# Refining an antibody Fv against a molybdopterin synthase subunit

The target is the molybdopterin synthase sulfur carrier subunit from Bacteroidota. Every structure and binding outcome here comes from computation, with nothing measured experimentally.

Target sequence: MEINLLAFGQITEITGKSAWKMVEIKDSNELIKNLEEQFPALVKMKYSIAVNKKVIQENTIINERDTIALLPPFSGG

Starting design: VH: EVQLQQSGPELVKPGASVKMSCKASGYYFTSRFMHWVKQKPGQGLEWIGYIDPKSGETKYNEKFKGKATLTSDKSSSTAYMELSSLTSEDSAVYYCARLVRDGYWGQGTLVTVSA VL: DIVMTQSPATLSVTPGDRVSLSCRASQSIREMLHWYRQKSHESPRLLIKYADTLESGIPSRFSGSGSGSDFTLSINSVEPEDVGVYYCQNLYYVLLTFGSGTKLEIK

Backbone model:
């Protein structure tokens, strides 16, 4: 099972890339844990996660070929 | 209680290989990366790399590419490191560790390379 | 690669002294730094997380400060059990690096 990752704004400084793939991730809780293990600086950063362009508020199932966006805090209203 | 139990000391000859283990308990093995660290006698800590037990993905310090190979077995909650083509420079204590959010270390495996 | 420089290499003190150990990163790592103490023949023990957060079970005489590239571990009143080597660890990038260590000893 493979999914697509996109990083935006200051998050790309931490990841060193704006797009990549991940495997074996079943839900957003696993995604966050894996990302923070891979990119430790995310532990202390505020960011939002969108699954297929929808920002999530709770643990969300992730399916094959889903697109995941890592979004910095929105500064406008 | 998180525990990392490493395999016992190894006395090996130059040119040989050695494979050591790190058995994890007290947490879900696949939820965290396992890191490995080298410490030569009387010297500092040197990061070797990590393995993601879920995917099998590894990352190595460039210095250790070709020297160290990291693997894991989900069913036994055990991470492994194999060191190849041993020389006296490989004589050290090797730690497995859970890092980043916390700092849980195994007790270390002493490897002594002696002719 | 980020180089972590610790100073001094050795610090000899008297019990009760207030001491400070320095760790400098070659470029900014924000607050992504841990401090460890390693006693003789033991594994490293985590003392301070993310520059300034005391790990559970660590005495309150230990504290950490700094951000960016300059970090300090302080021991308010050194006790004999504090003998050991202190390491800082960079966690900002995928490649985790350790400082060279500061050996703390009692005169």
């Amino acid at each position: 099972m493979e999914i697509n990752l996109l990083a935006f704004g200051q998050i790309t400084e931490i990841t060193g890339k704006s797009a990549w793939k991940m495997v074996e991730i079943k839900d957003s809780n696993e995604l966050i844990k894996n990302l923070e293990e891979q990119f430790p600086a995310l532990v202390k950063m505020k960011y939002s996660i969108a699954v297929n362009k929808k920002v999530i508020q709770e643990n969300t199932i992730i399916n094959e070929r889903d697109t995941i966006a890592l979004l910095p805090p929105f500064s406008g209203g | 209680e998180v525990q990392l139990q490493q395999s016992g000391p190894e006395l090996v000859k130059p040119g040989a290989s050695v494979k050591m283990s790190c058995k994890a308990s007290g947490y879900y093995f696949t939820s965290r990366f396992m890191h490995w660290v080298k410490q030569k006698p009387g010297q500092g800590l040197e990061w070797i790399g990590y393995i993601d037990p879920k995917s099998g993905e590894t990352k190595y310090n460039e210095k250790f590419k070709g020297k160290a190979t990291l693997t894991s077995d989900k069913s036994s909650s055990t991470a492994y490191m194999e060191l190849s083509s041993l020389t006296s420079e490989d004589s050290a204590v090797y730690y497995c560790a859970r890092l980043v959010r916390d700092g849980y270390w195994g007790q270390g495996t002493l490897v002594t390379v002696s002719a | 690669d980020i180089v972590m420089t610790q100073s001094p290499a050795t610090l000899s003190v008297t019990p009760g002294d207030r001491v400070s150990l320095s760790c400098r990163a070659s470029q900014s790592i924000r607050e992504m730094l841990h401090w460890y103490r390693q006693k003789s023949h033991e594994s490293p023990r985590l003392l301070i997380k993310y520059a300034d957060t005391l790990e559970s079970g660590i005495p309150s005489r230990f504290s950490g400060s700094g951000s960016g590239s300059d970090f300090t571990l302080s021991i308010n009143s050194v006790e004999p059990e504090d003998v050991g080597v202190y390491y800082c660890q960079n966690l900002y990038y995928v490649l985790l690096t350790f400082g060279s260590g500061t050996k703390l000893e009692i005169k």

Numbering is sequential along each chain, and binder residues are labelled VH or VL.

In the starting model, VH F33 lies against the target's helical N34, E37 and Q38, and VH D52 hydrogen-bonds to N34. VH R32, K54 and R101 form salt bridges with target E37, E30 and E36, respectively. VH V100 and VL E31, M32, Y50 and Y92 cover the neighbouring stretch of target P40, A41, V43 and K44. This design is the first parent sequence.

## 1. VL M32R, Y50F and L91M

The variant carrying VL M32R, Y50F and L91M is predicted to bind far worse than the parent sequence. It has no reliable docked position, so its contacts cannot be read. All three sites face the target between P40 and K44. An arginine near target K44 could be repelled, but no single mutation can be blamed.

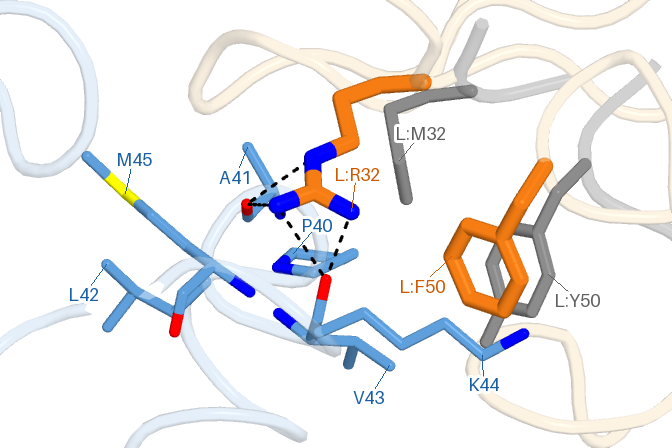
VL M32R and Y50F beside target P40 to M45, with old side chains gray, new ones orange and target residues blue. The close-ups each come from a single predicted structure, whose polar contacts are dashed; a bond that most other predictions lack is treated as absent in the text.

## 2. VH R32K

The VH R32K variant is expected to bind about as strongly as the parent sequence, which is retained. This CDR-H1 lysine still rests against target E37 but lacks arginine's salt bridge, while VH V100 gains contact with E37. That bridge appears dispensable here.

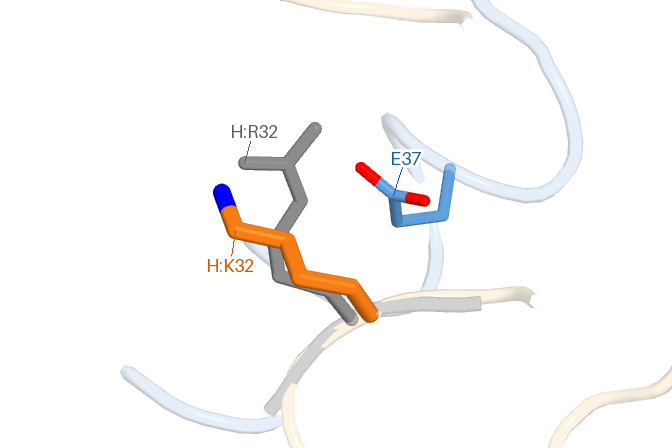
VH R32K beside target E37.

## 3. VH K54G

According to the prediction, VH K54G makes the binder worse at holding the target, and it is dropped. The CDR-H2 lysine touches target E24 and pairs with E30, whereas glycine has no side chain to reach either. VH R32 also ends up near the like-charged target K33. Losing the hold on this acidic edge probably contributes.

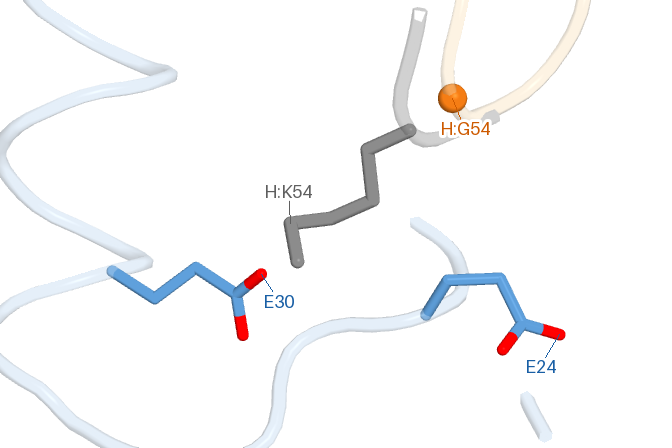
VH K54G with target E24 and E30.

## 4. VL M32W

Against the parent sequence, VL M32W is judged worse in predicted binding. In CDR-L1, methionine contacts target P40, A41 and K44. Tryptophan keeps the latter two and hydrogen-bonds to the A41 backbone, but VL E31 loses contact with K44.

New hydrogen bonds from VL R30 to target Q10 and from VL Y92 to target E13 do not rescue it. The rigid ring may fit less well than flexible methionine, which stays.

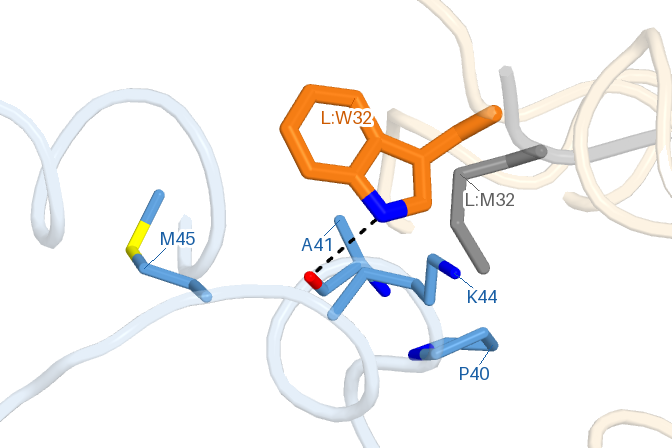
VL M32W with target P40, A41, K44 and M45.

## 5. VH K54N

Modelled binding of the VH K54N variant is about as strong as that of the parent sequence, which stands. Asparagine gives up the salt bridge to target E30 but hydrogen-bonds to the backbone of target E24. Together with the glycine result, this suggests that the position needs a polar side chain that reaches the target, charged or not.

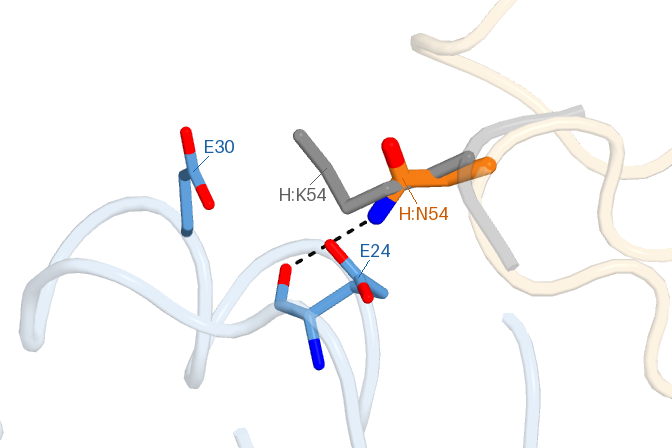
VH K54N with target E24 and E30.

## 6. VH P53L with VL R30G and D52S

Combining VH P53L, VL R30G and VL D52S is predicted to weaken the hold on the target, and none is kept. VH 53 and VL 52 make no lasting target contact before or after. Glycine removes VL R30's glancing contact with target E13 and M45, while VL E31 gains a salt bridge to target K44. These contacts do not explain the decline.

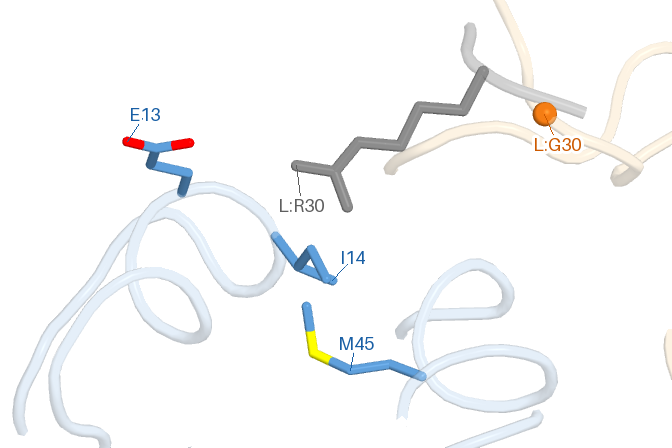
VL R30G near target E13, I14 and M45.

## 7. VH F29S and P53I with VL R30G

Predicted binding for VH F29S, VH P53I and VL R30G is roughly equivalent to that of the parent sequence, which remains in place. The new serine just grazes target E30, and the isoleucine and glycine make no consistent contact.

Elsewhere, VH R32 leaves target E37 to hydrogen-bond with the V23 backbone, and VH F33 loses its backbone hydrogen bond to E37. VH Y50 gains a hydrogen bond to target Q38, and VH K74 meets target E24. Gains and losses may simply cancel.

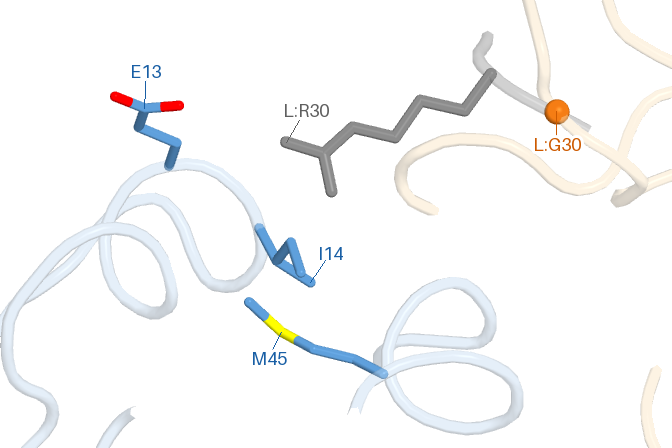
VL R30G with target E13, I14 and M45.

## 8. VH D52N and S55T with VL T53E

The variant with VH D52N, VH S55T and VL T53E is expected to bind more strongly, and it becomes the parent sequence. In CDR-L2, glutamate forms a salt bridge with target K44, where threonine had no contact. In CDR-H2, the added methyl group of VH T55 plausibly helps it settle against target V23 and E24; serine only brushed V23.

VH N52 loses the hydrogen bond to target N34, but it also removes a negative charge facing an acidic surface. The credit cannot be divided among the three.

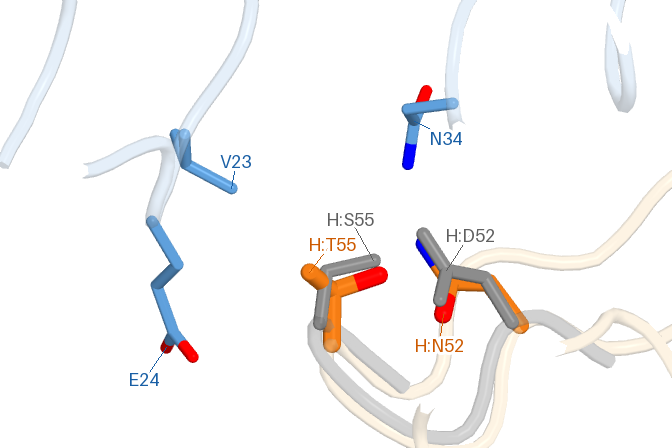
VH S55T and D52N with target V23, E24 and N34.

## 9. VH F33I

According to the prediction, VH F33I leaves the binder far worse at holding the target, so it is rejected. Isoleucine keeps the backbone hydrogen bond to target E37 and contact with E37 and Q38, but no longer reaches N34. A new hydrogen bond from VH E57 to target Q38 does not compensate. A branched side chain seems unable to cover the helix as the flat ring does.

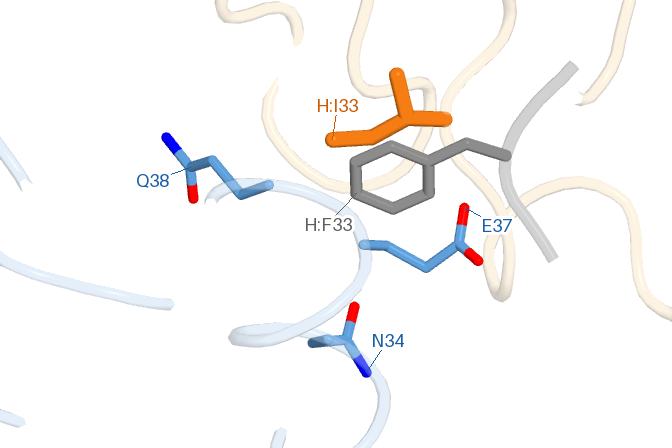
VH F33I against target N34, E37 and Q38.

## 10. VL L91M

VL L91M is judged better in predicted binding and joins the parent sequence. In CDR-L3, leucine only skims target P40 and A41, while the longer, unbranched methionine nestles against the nonpolar P40 ring.

VL R30 and the backbone of VL Y92 gain hydrogen bonds to the target A41 backbone, although VL M32 loses target P40 and VL V94 loses target F39. The light chain appears to seat better. Candidate 1 also held this mutation, showing how a combination can hide a useful change.

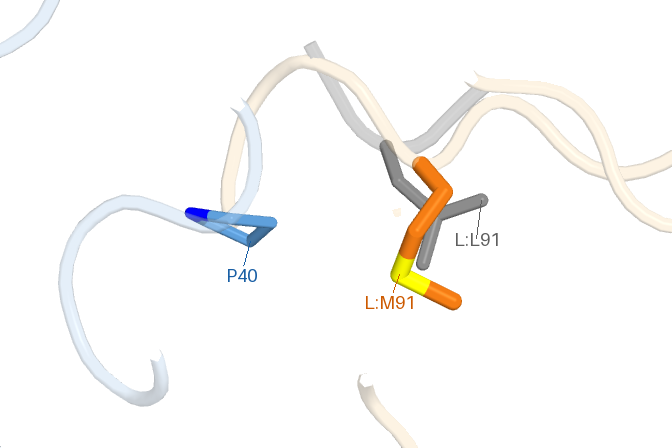
VL L91M beside target P40.

## 11. VH N52E and V100I with VL E53T

The variant carrying VH N52E, VH V100I and VL E53T is expected to bind less strongly than the parent sequence and is discarded. VH E52 hydrogen-bonds to target N34, and VH I100 in CDR-H3 contacts target E37 as well as P40.

However, the VL 53 salt bridge to target K44 disappears, VH F33 loses target N34, and VL M91 loses target P40. These losses may outweigh the gains, though their individual costs are unknown.

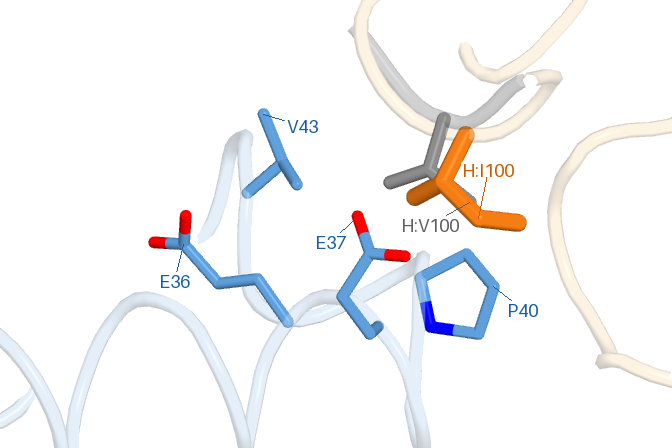
VH V100I with target E36, E37, P40 and V43.

## 12. VH F33V

VH F33V is predicted to make the binder far worse at holding the target, so phenylalanine stays. Valine keeps its contact and backbone hydrogen bond with target E37 but reaches neither N34 nor Q38. VL R30 and Y92 lose their hydrogen bonds to target A41, while VL V94 regains target F39. As with isoleucine, hydrophobicity alone seems insufficient.

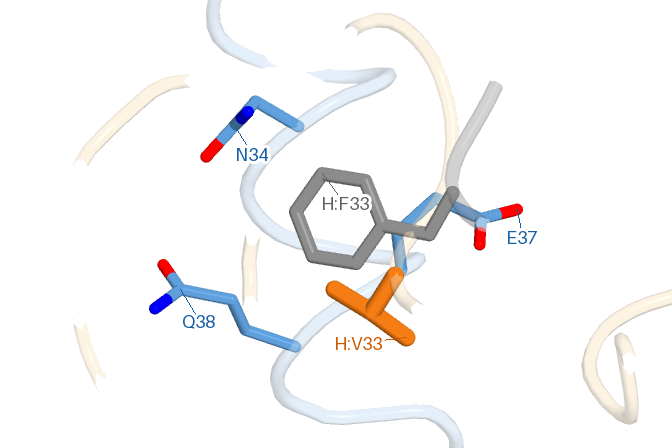
VH F33V against target N34, E37 and Q38.

## 13. VL Y93I

Compared with the parent sequence, VL Y93I is predicted to bind better, and it is carried forward. The CDR-L3 tyrosine only brushes target E13, I14 and P40, and isoleucine makes no persistent contact. VL R30, however, gains a hydrogen bond to the target K44 backbone. The benefit may be indirect, with the smaller side chain letting nearby loops settle.

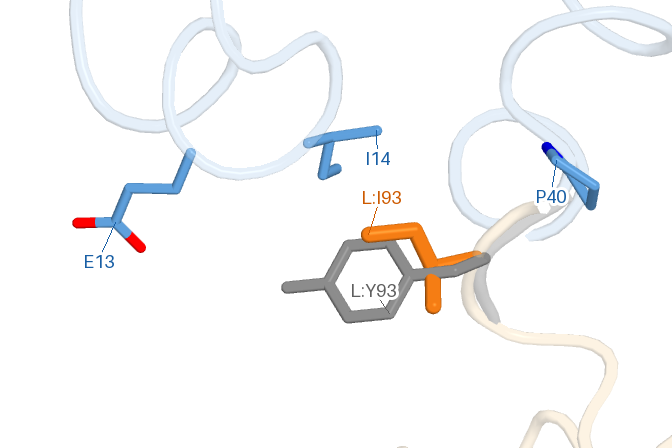
VL Y93I near target E13, I14 and P40.

## 14. VH R32K and Y50S with VL Y50D

Modelled binding with VH R32K, VH Y50S and VL Y50D is far weaker than with the parent sequence, which is kept. VH K32 maintains the salt bridge to target E37 here, while VH S50 loses a light touch on target E37 and Q38. VL D50 contacts target K44 without forming a salt bridge, and gives up target V43.

VH R101 also loses its bridge to target E36, and VL R30 its hydrogen bonds to target A41 and K44. Since VH R32K alone was neutral in an earlier parent, removing the tyrosines is the likelier cause.

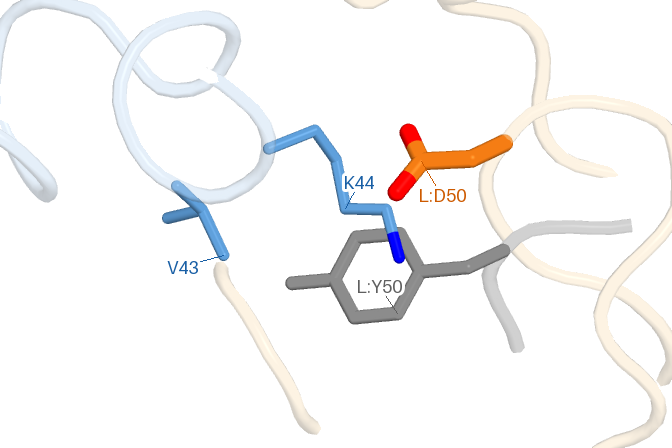
VL Y50D beside target V43 and K44.

## 15. VL L96Y

According to the prediction, VL L96Y makes the binder no better or worse at holding the target, and it is not adopted. The CDR-L3 tyrosine reaches target P40, which leucine does not. VL M32 also regains P40, and VL Y92 meets target I14. In exchange, VL R30 and Y92 lose their hydrogen bonds to the target backbone, apparently offsetting the extra packing.

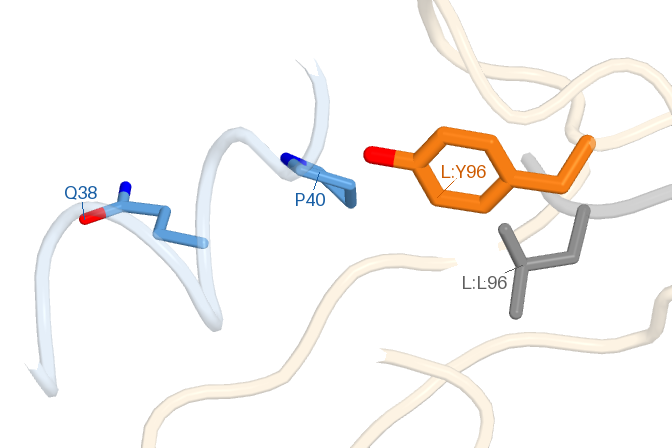
VL L96Y with target Q38 and P40.

## 16. VH F33P

VH F33P is judged far worse than the parent sequence in predicted binding and is set aside. The model finds no dependable placement for it. Proline removes the aromatic ring that covers target N34, E37 and Q38, and its constrained backbone may also distort CDR-H1.

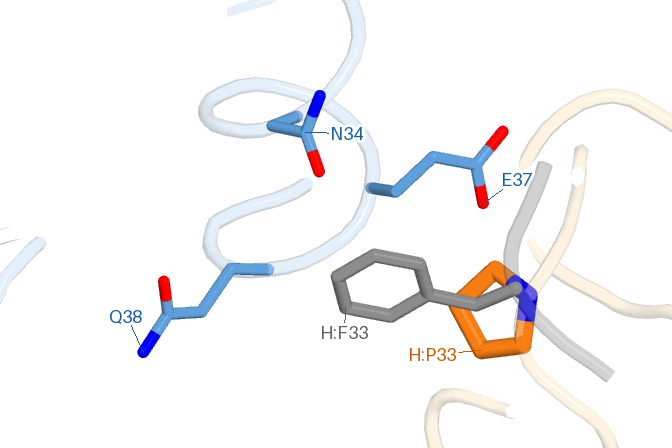
VH F33P with target N34, E37 and Q38.

## The final design

The best design is candidate 13, which carries VH D52N and S55T with VL T53E, L91M and Y93I. It is predicted to bind far better than the starting design, with a confidently modelled interface.

Final sequence: VH: EVQLQQSGPELVKPGASVKMSCKASGYYFTSRFMHWVKQKPGQGLEWIGYINPKTGETKYNEKFKGKATLTSDKSSSTAYMELSSLTSEDSAVYYCARLVRDGYWGQGTLVTVSA VL: DIVMTQSPATLSVTPGDRVSLSCRASQSIREMLHWYRQKSHESPRLLIKYADELESGIPSRFSGSGSGSDFTLSINSVEPEDVGVYYCQNMYIVLLTFGSGTKLEIK

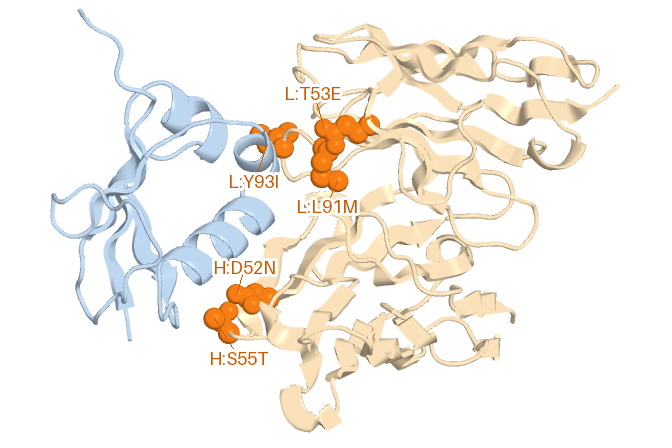
The final complex, with the target pale blue, the binder pale orange and side chains that differ from the start as orange spheres.

## What this target wants from a binder

The predictions favor phenylalanine at VH 33, spanning target N34, E37 and Q38. They also favor nonpolar packing around target P40 and A41, with methionine at VL 91 and VL 32, supported by VH V100 and VL V94. At VL 93, isoleucine is preferred to tyrosine.

Around this core, the favored design offers VH R32 and R101 to target E37 and E36, though lysine is tolerated at VH 32. VH 54 needs a polar side chain, such as lysine or asparagine, that reaches target E24 or E30. VL R30 and Y92 hydrogen-bond to the target backbone. VL E53 opposite target K44, VH T55 against target V23 and VH N52 are supported only as a group.

The predictions argue against isoleucine, valine or proline at VH 33, glycine at VH 54 and tryptophan at VL 32. More tentatively, they discourage replacing VH Y50 and VL Y50 together with small polar residues.